The target is a polymerase nucleotidyl transferase domain-containing protein from Actinomycetes, or possibly one domain of it. Its site combines a helical patch of phenylalanines, edged with charged residues, and a neighbouring strand.

Target sequence: MADKVTIDTKALAEACARFGVARLRVFGSVLTDHFDPYTSDIDFLVDFQAGRNDRFADFFGLQDELTRIFGRKIDLVVAESVKNPYFKSSVLRGAEDVYAA

Starting nanobody (VHH) binder: EVQLVESGGGLVQAGGSLRLFCAASGFTLSDYVVAWLRQAPGKRREWVAYITSDGSTKYADSVRDRFTISRDNAKNTVSLQMNSLKPEDTAIYFCAAVRDFSSSGSDRRRMTAHWGQGTQVTVSS

Co-folded model of the target and the binder:
Amino acid sequence: MADKVTIDTKALAEACARFGVARLRVFGSVLTDHFDPYTSDIDFLVDFQAGRNDRFADFFGLQDELTRIFGRKIDLVVAESVKNPYFKSSVLRGAEDVYAA
Amino acid sequence: EVQLVESGGGLVQAGGSLRLFCAASGFTLSDYVVAWLRQAPGKRREWVAYITSDGSTKYADSVRDRFTISRDNAKNTVSLQMNSLKPEDTAIYFCAAVRDFSSSGSDRRRMTAHWGQGTQVTVSS
């Protein structure tokens, strides 16, 4: 990932701490030769820490902050909400960690 | 085309009230969590309130007991009633929507939030 997109790792870690992220992974085109560094969205898979009281506030806040950090459209998927077995298998197999609490 | 459009912003004196509306077109809000966020000058955007698909509500501490979020699925809108307004409530207010990922039985492969363009609220002292 880092060789395709510049990452402000300090800002990323601060955002994840602020919104109670346990684990943040990237998946999709950013990990492939199909990624366009000027136009492609970045797909993130998020696991939130247990005991969060305002899960949707965390979701909206994190997506907004990642959009600011990376300067492009962010698709954010909550890991526990993935029900499609084809997509679930594909995502989990190839995803790469970018933050762990 | 999928859009969220905010309206109802304006200038109001401290202590006054204002009602914001968020209208969806191109999709139906009934299965969505809808949130209001705000961005004050020079500040990062912050969450204000959200309402889940089943009608449960949550509020940031700074607006609790002054703001009320409600939904009208027949009109495909969400509103934010803002009472006892203070100068520190001055901000651009945005609505955002994501499919409700707390519901059991969801088979959505991906969830992408939709965001509106914002409506200005100015509270004069």

All structures and binding effects here come from computation, not measurement. Residues are numbered sequentially along each chain, not by an antibody scheme.

At the start, binder V33 in CDR1, Y50 and T52 in CDR2, and V98, F101 and S102 in CDR3 gather around target F56. Binder K58, R45 and R44 form salt bridges with target D54, D64 and E65, respectively. Every change below is in the binder, and each mutant is built from and compared with the reference, the best design so far.

What happens when CDR3 takes D100→Y, F101→E and A113→L together?

Result: Predicted binding is much weaker. In the reference, F101 lies against target R55, F56, F59 and V78, A113 meets target F60, and D100 only grazes target F56. The mutant cannot be placed reliably. A charge in the largely nonpolar surroundings of F101 is a plausible cause, though any of the changes could contribute.

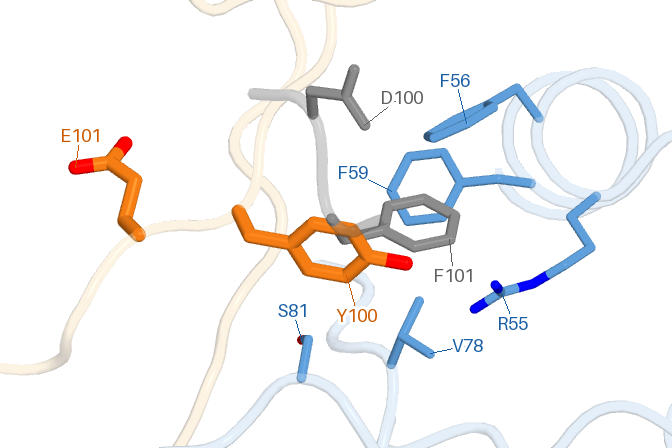
F101→E and D100→Y, laid onto the reference pose near target R55, F56, F59 and V78, with old side chains gray, new ones orange and target residues blue. Throughout, dashed lines are the polar contacts of just the one model drawn; the text goes by what most predictions agree on, which may be fewer bonds.

How does the binder respond to V98→P, S102→L and R110→G, also in CDR3?

Result: It becomes a far poorer predicted binder, with no dependable pose. V98 normally touches target F56, F59 and F60, S102 touches target F56, and R110 pairs with target D43 and D75. Proline restricts a backbone and glycine loosens it, so the loop may lose its shape as well as a charge.

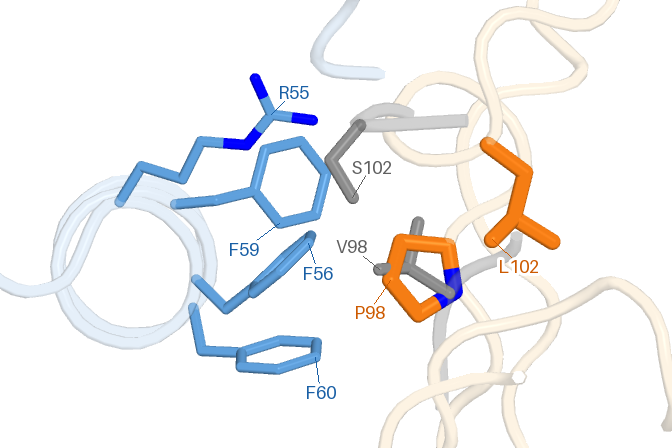
V98→P and S102→L beside target R55, F56, F59 and F60.

What does V98→M do alone?

Result: Predicted binding is weaker, so the start remains the reference. Methionine reaches the same target phenylalanines as valine, but binder Y50 loses target A57 and binder S102 loses target F56. The longer side chain may nudge other parts of the interface out of place.

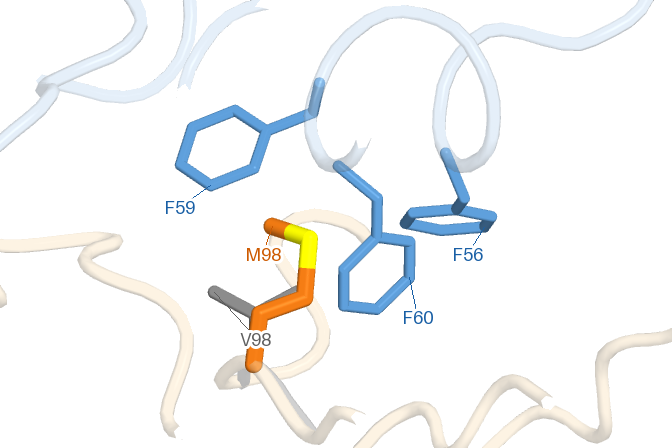
V98→M among target F56, F59 and F60.

What about S102→D in CDR3?

Result: Predicted binding is stronger, and this mutant becomes the reference. Aspartate keeps serine's contact with target F56 and adds a salt bridge to target R55. A short acid probably suits this spot because it reaches the positive rim of the aromatic patch with little added bulk.

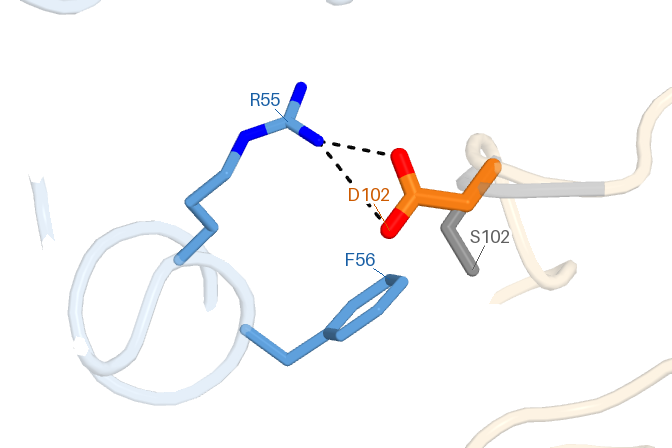
S102→D with target R55 and F56.

How do the CDR3 changes D100→R and S106→Y fare together?

Result: The mutant is a much poorer predicted binder. D100 and S106 only brush target F56 and N84, respectively, and the mutant has no trustworthy pose to inspect. Arginine might be repelled by target R55, but the pairing leaves the cause open.

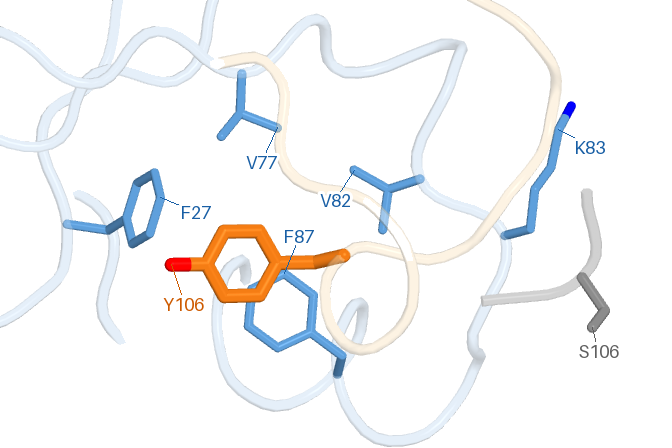
S106→Y, laid onto the reference pose near target V77, V82, K83 and F87.

What follows from F101→L alone?

Result: Predicted binding is far weaker. Phenylalanine spans target R55, F56, F59 and V78, whereas leucine holds no lasting contact. Other contacts rearrange: binder Y50 gains a hydrogen bond to target D54, while binder T52 leaves target F56. Being hydrophobic seems insufficient here, and the ring's reach and flat shape probably matter.

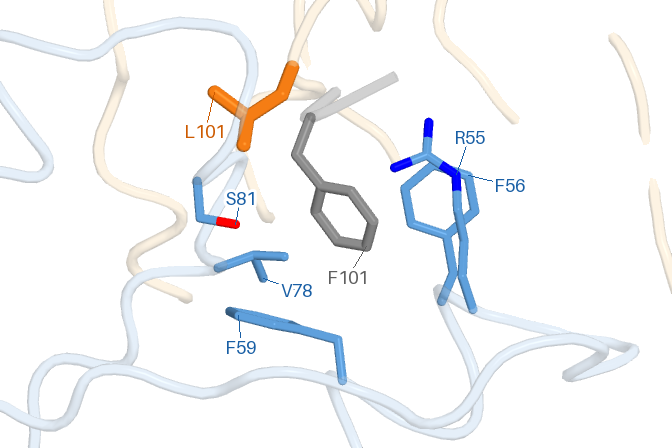
F101→L near target R55, F56, F59 and V78.

What if K58→R in CDR2 is paired with S106→Y?

Result: This is a better predicted binder, and both changes pass into the reference. Arginine retains the salt bridge to target D54 but lacks lysine's hydrogen bond to the backbone of target N53. Y106 rests against target S81, which also gains a hydrogen bond from the backbone of binder F101, and binder T112 meets target K73. Broader CDR3 contact may explain the gain, although neither change is isolated.

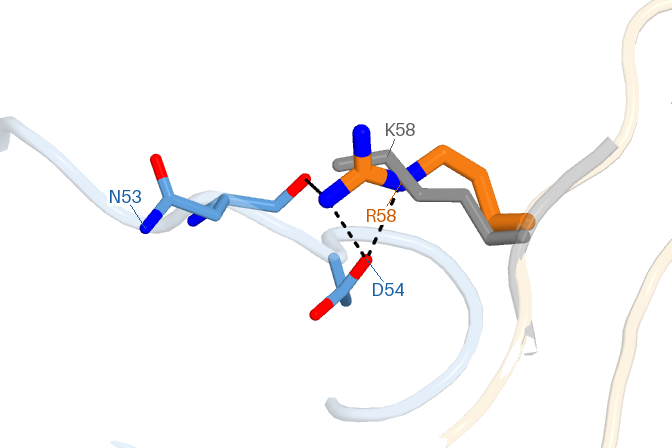
K58→R beside target N53 and D54.

Where does combining Y50→F in CDR2 with F101→L and R109→F in CDR3 lead?

Result: Predicted binding is much weaker, and no reliable pose emerges. In the reference, Y50 touches target D54, F56 and A57, F101 touches target F56, F59, V78 and S81, and R109 has no steady partner. Given its earlier effect alone, F101→L could be enough to explain the loss.

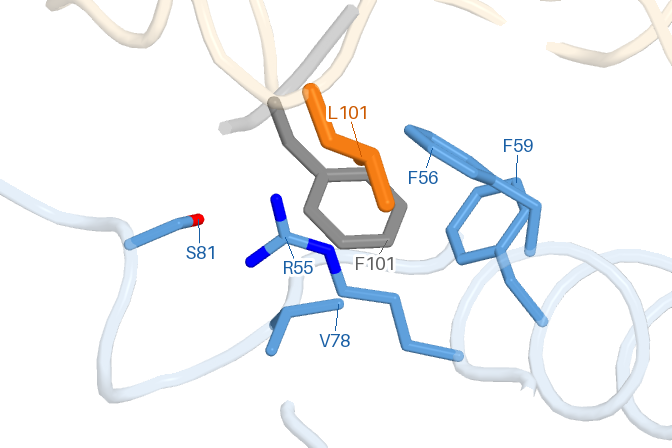
F101→L with target F56, F59, V78 and S81.

What comes of R58→K together with R99→Y and M111→S in CDR3?

Result: Predicted binding is stronger, making this the new reference. R99 has no stable contact, but Y99 lies against target F59 and S81 and hydrogen-bonds to both target S81 and the backbone of target V78. K58 recovers its bond to target N53, while S111 gives up methionine's contact with target L76. Tyrosine's ring and hydroxyl plausibly suit this mixed surface, though the gain belongs to the changes as a set.

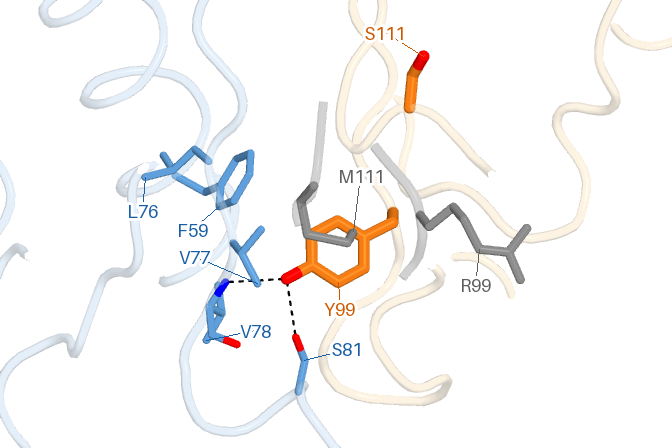
M111→S and R99→Y near target F59, L76, V78 and S81, with the old binder laid onto the new pose.

How does the design fare with Y50→F and Y106→V?

Result: It is a far poorer predicted binder. By now Y106 covers target V77, S81, V82 and F87. Valine keeps the backbone hydrogen bond with target S81 but reaches neither V77 nor F87. Binder F50 stays on target F56 and loses target A57. Reduced packing at either position could be responsible.

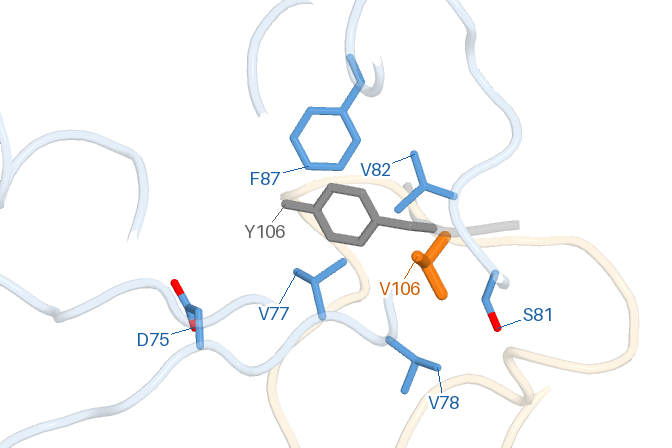
Y106→V near target V77, S81, V82 and F87.

And what does Y50→L do by itself?

Result: Predicted binding is much weaker. Leucine touches target F56 and A57 just as tyrosine does, so the contacts do not explain the drop. Tyrosine may simply fit this surface more closely.

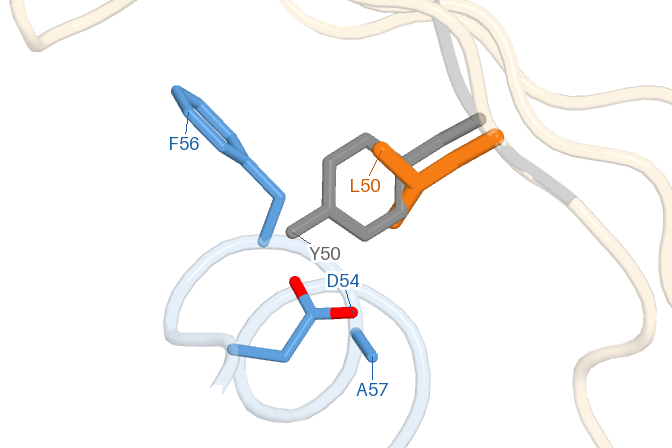
Y50→L beside target D54, F56 and A57.

What is the effect of T52→I in CDR2 with D100→L?

Result: The pair gives a much poorer predicted binder. Isoleucine preserves threonine's contact with target F56. L100 settles onto target F56 and F59, where aspartate only skims F56, while binder F101 loses target R55 and F59. This suggests that a hydrophobic residue at 100 competes with its neighbour for the same surface.

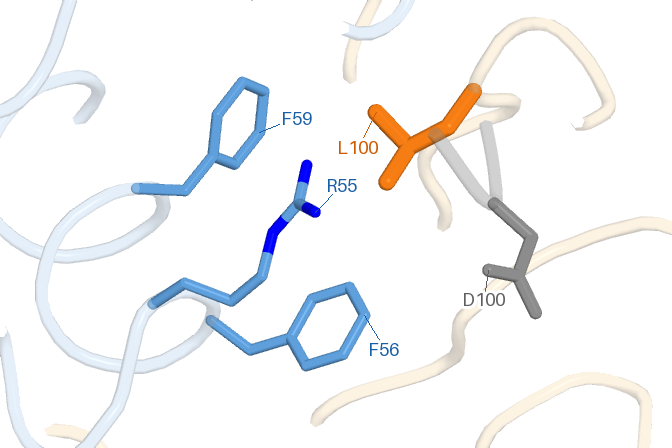
D100→L near target R55, F56 and F59, with the old binder laid onto the new pose.

What about D100→M with G105→N, both in CDR3?

Result: Predicted binding is far weaker, and the pose shifts. M100 takes up contact with target F56 and F59 as binder F101 loses target R55 and F56. G105 lightly touches target S81 and K83, but asparagine finds no steady partner. Competition with F101 again seems plausible, and losing glycine may also strain the loop.

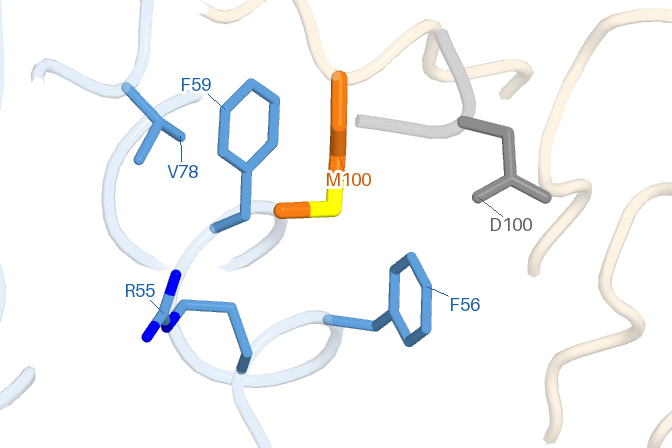
D100→M near target R55, F56, F59 and V78, with the old binder overlaid on the new pose.

How do Y99→R and D102→L affect the design?

Result: They make it a poorer predicted binder. Arginine keeps none of tyrosine's contacts with target F59, V78 and S81. Leucine touches target R55 and F56 but cannot form aspartate's salt bridge, and binder F101 slips off target R55. Both changes may contribute to the loss.

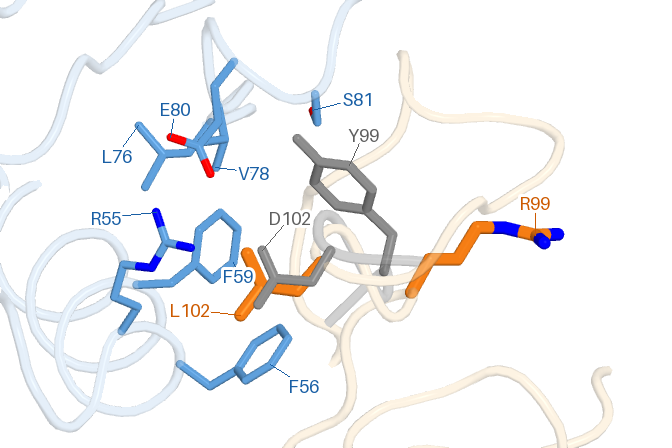
D102→L and Y99→R with target R55, F56, F59, V78 and S81.

What happens with Y99→N and D100→W?

Result: Predicted binding is much weaker. Asparagine loses tyrosine's hold on the target. W100 covers target R55, F56, F59 and V78, the very residues that binder F101 uses in the reference. F101 loses target F59 and V78, and binder D102 loses its salt bridge. The new ring appears to make its contacts at its neighbours' expense.

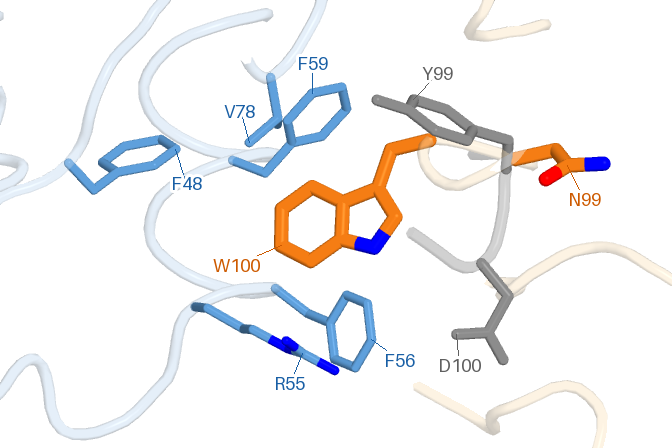
D100→W and Y99→N near target R55, F56, F59 and V78, with the old binder laid onto the new pose.

What does adding a hydroxyl through F101→Y do?

Result: The mutant is a poorer predicted binder. Tyrosine still meets target F56, F59 and V78, but trades target R55 for S81. Binder Y106 stops packing against target S81, and binder R108 leaves target F87. The ring seems to preserve much of the fit, while the hydroxyl may disturb the rest of the loop.

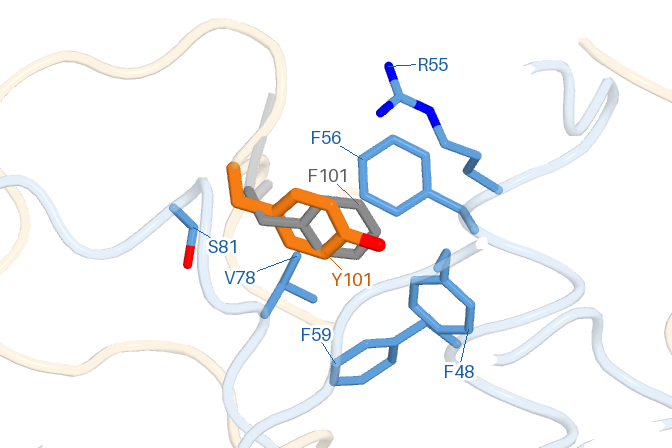
F101→Y among target R55, F56, F59, V78 and S81.

How does F101→E behave on its own?

Result: Predicted binding is far weaker. Glutamate abandons phenylalanine's contacts and merely grazes target S81. Binder D102 also loses its salt bridge to target R55 and its contact with target F56. An acid is probably ill suited to this nonpolar surface, and the ring it replaces may help position nearby residues.

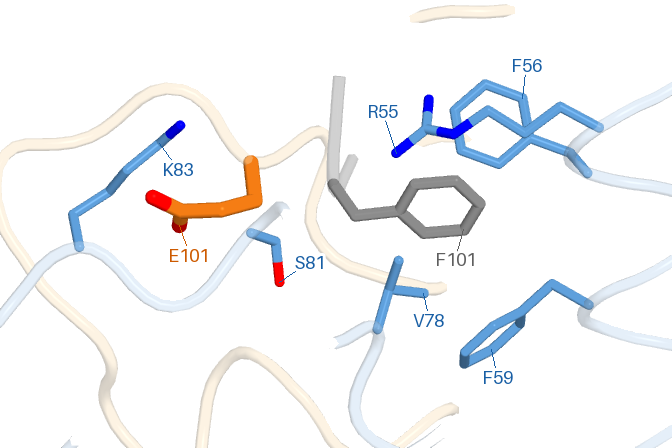
F101→E near target R55, F56, F59, V78 and S81.

The best design overall carries R99→Y, S102→D, S106→Y and M111→S, with lysine back at position 58. It is a far better predicted binder than the start, and its interface is modelled with confidence.

Final sequence: EVQLVESGGGLVQAGGSLRLFCAASGFTLSDYVVAWLRQAPGKRREWVAYITSDGSTKYADSVRDRFTISRDNAKNTVSLQMNSLKPEDTAIYFCAAVYDFDSSGYDRRRSTAHWGQGTQVTVSS

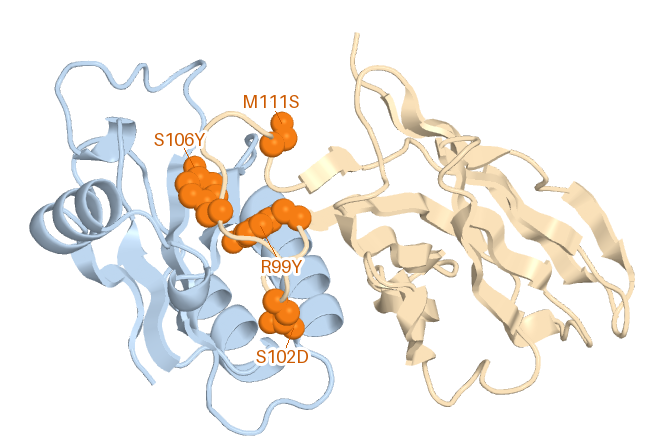
The whole final complex, with the target pale blue, the binder pale orange and side chains that differ from the start as orange spheres.

The predictions favor a binder that covers target F56, F59 and F60 with closely fitting side chains. The clearest preferences, each supported by a single change, are phenylalanine at binder position 101, tyrosine at 50, compact valine at 98, and aspartate at 102 facing target R55. Tyrosines at binder 99 and 106 extend the interface toward target V77, V78, S81 and F87, although their support comes from combined changes. Around the edge, the best design keeps positive side chains at binder 44, 45 and 58 opposite the target's acids.

The predictions disfavor an aliphatic or acidic residue at binder 101 and, less sharply, tyrosine there. They also disfavor leucine at 50 and methionine at 98. Aspartate is the safest choice at 100: it is never changed alone, but every mutant replacing it has much weaker predicted binding. On this target, added hydrophobic contact seems useful where it leaves binder F101 in place.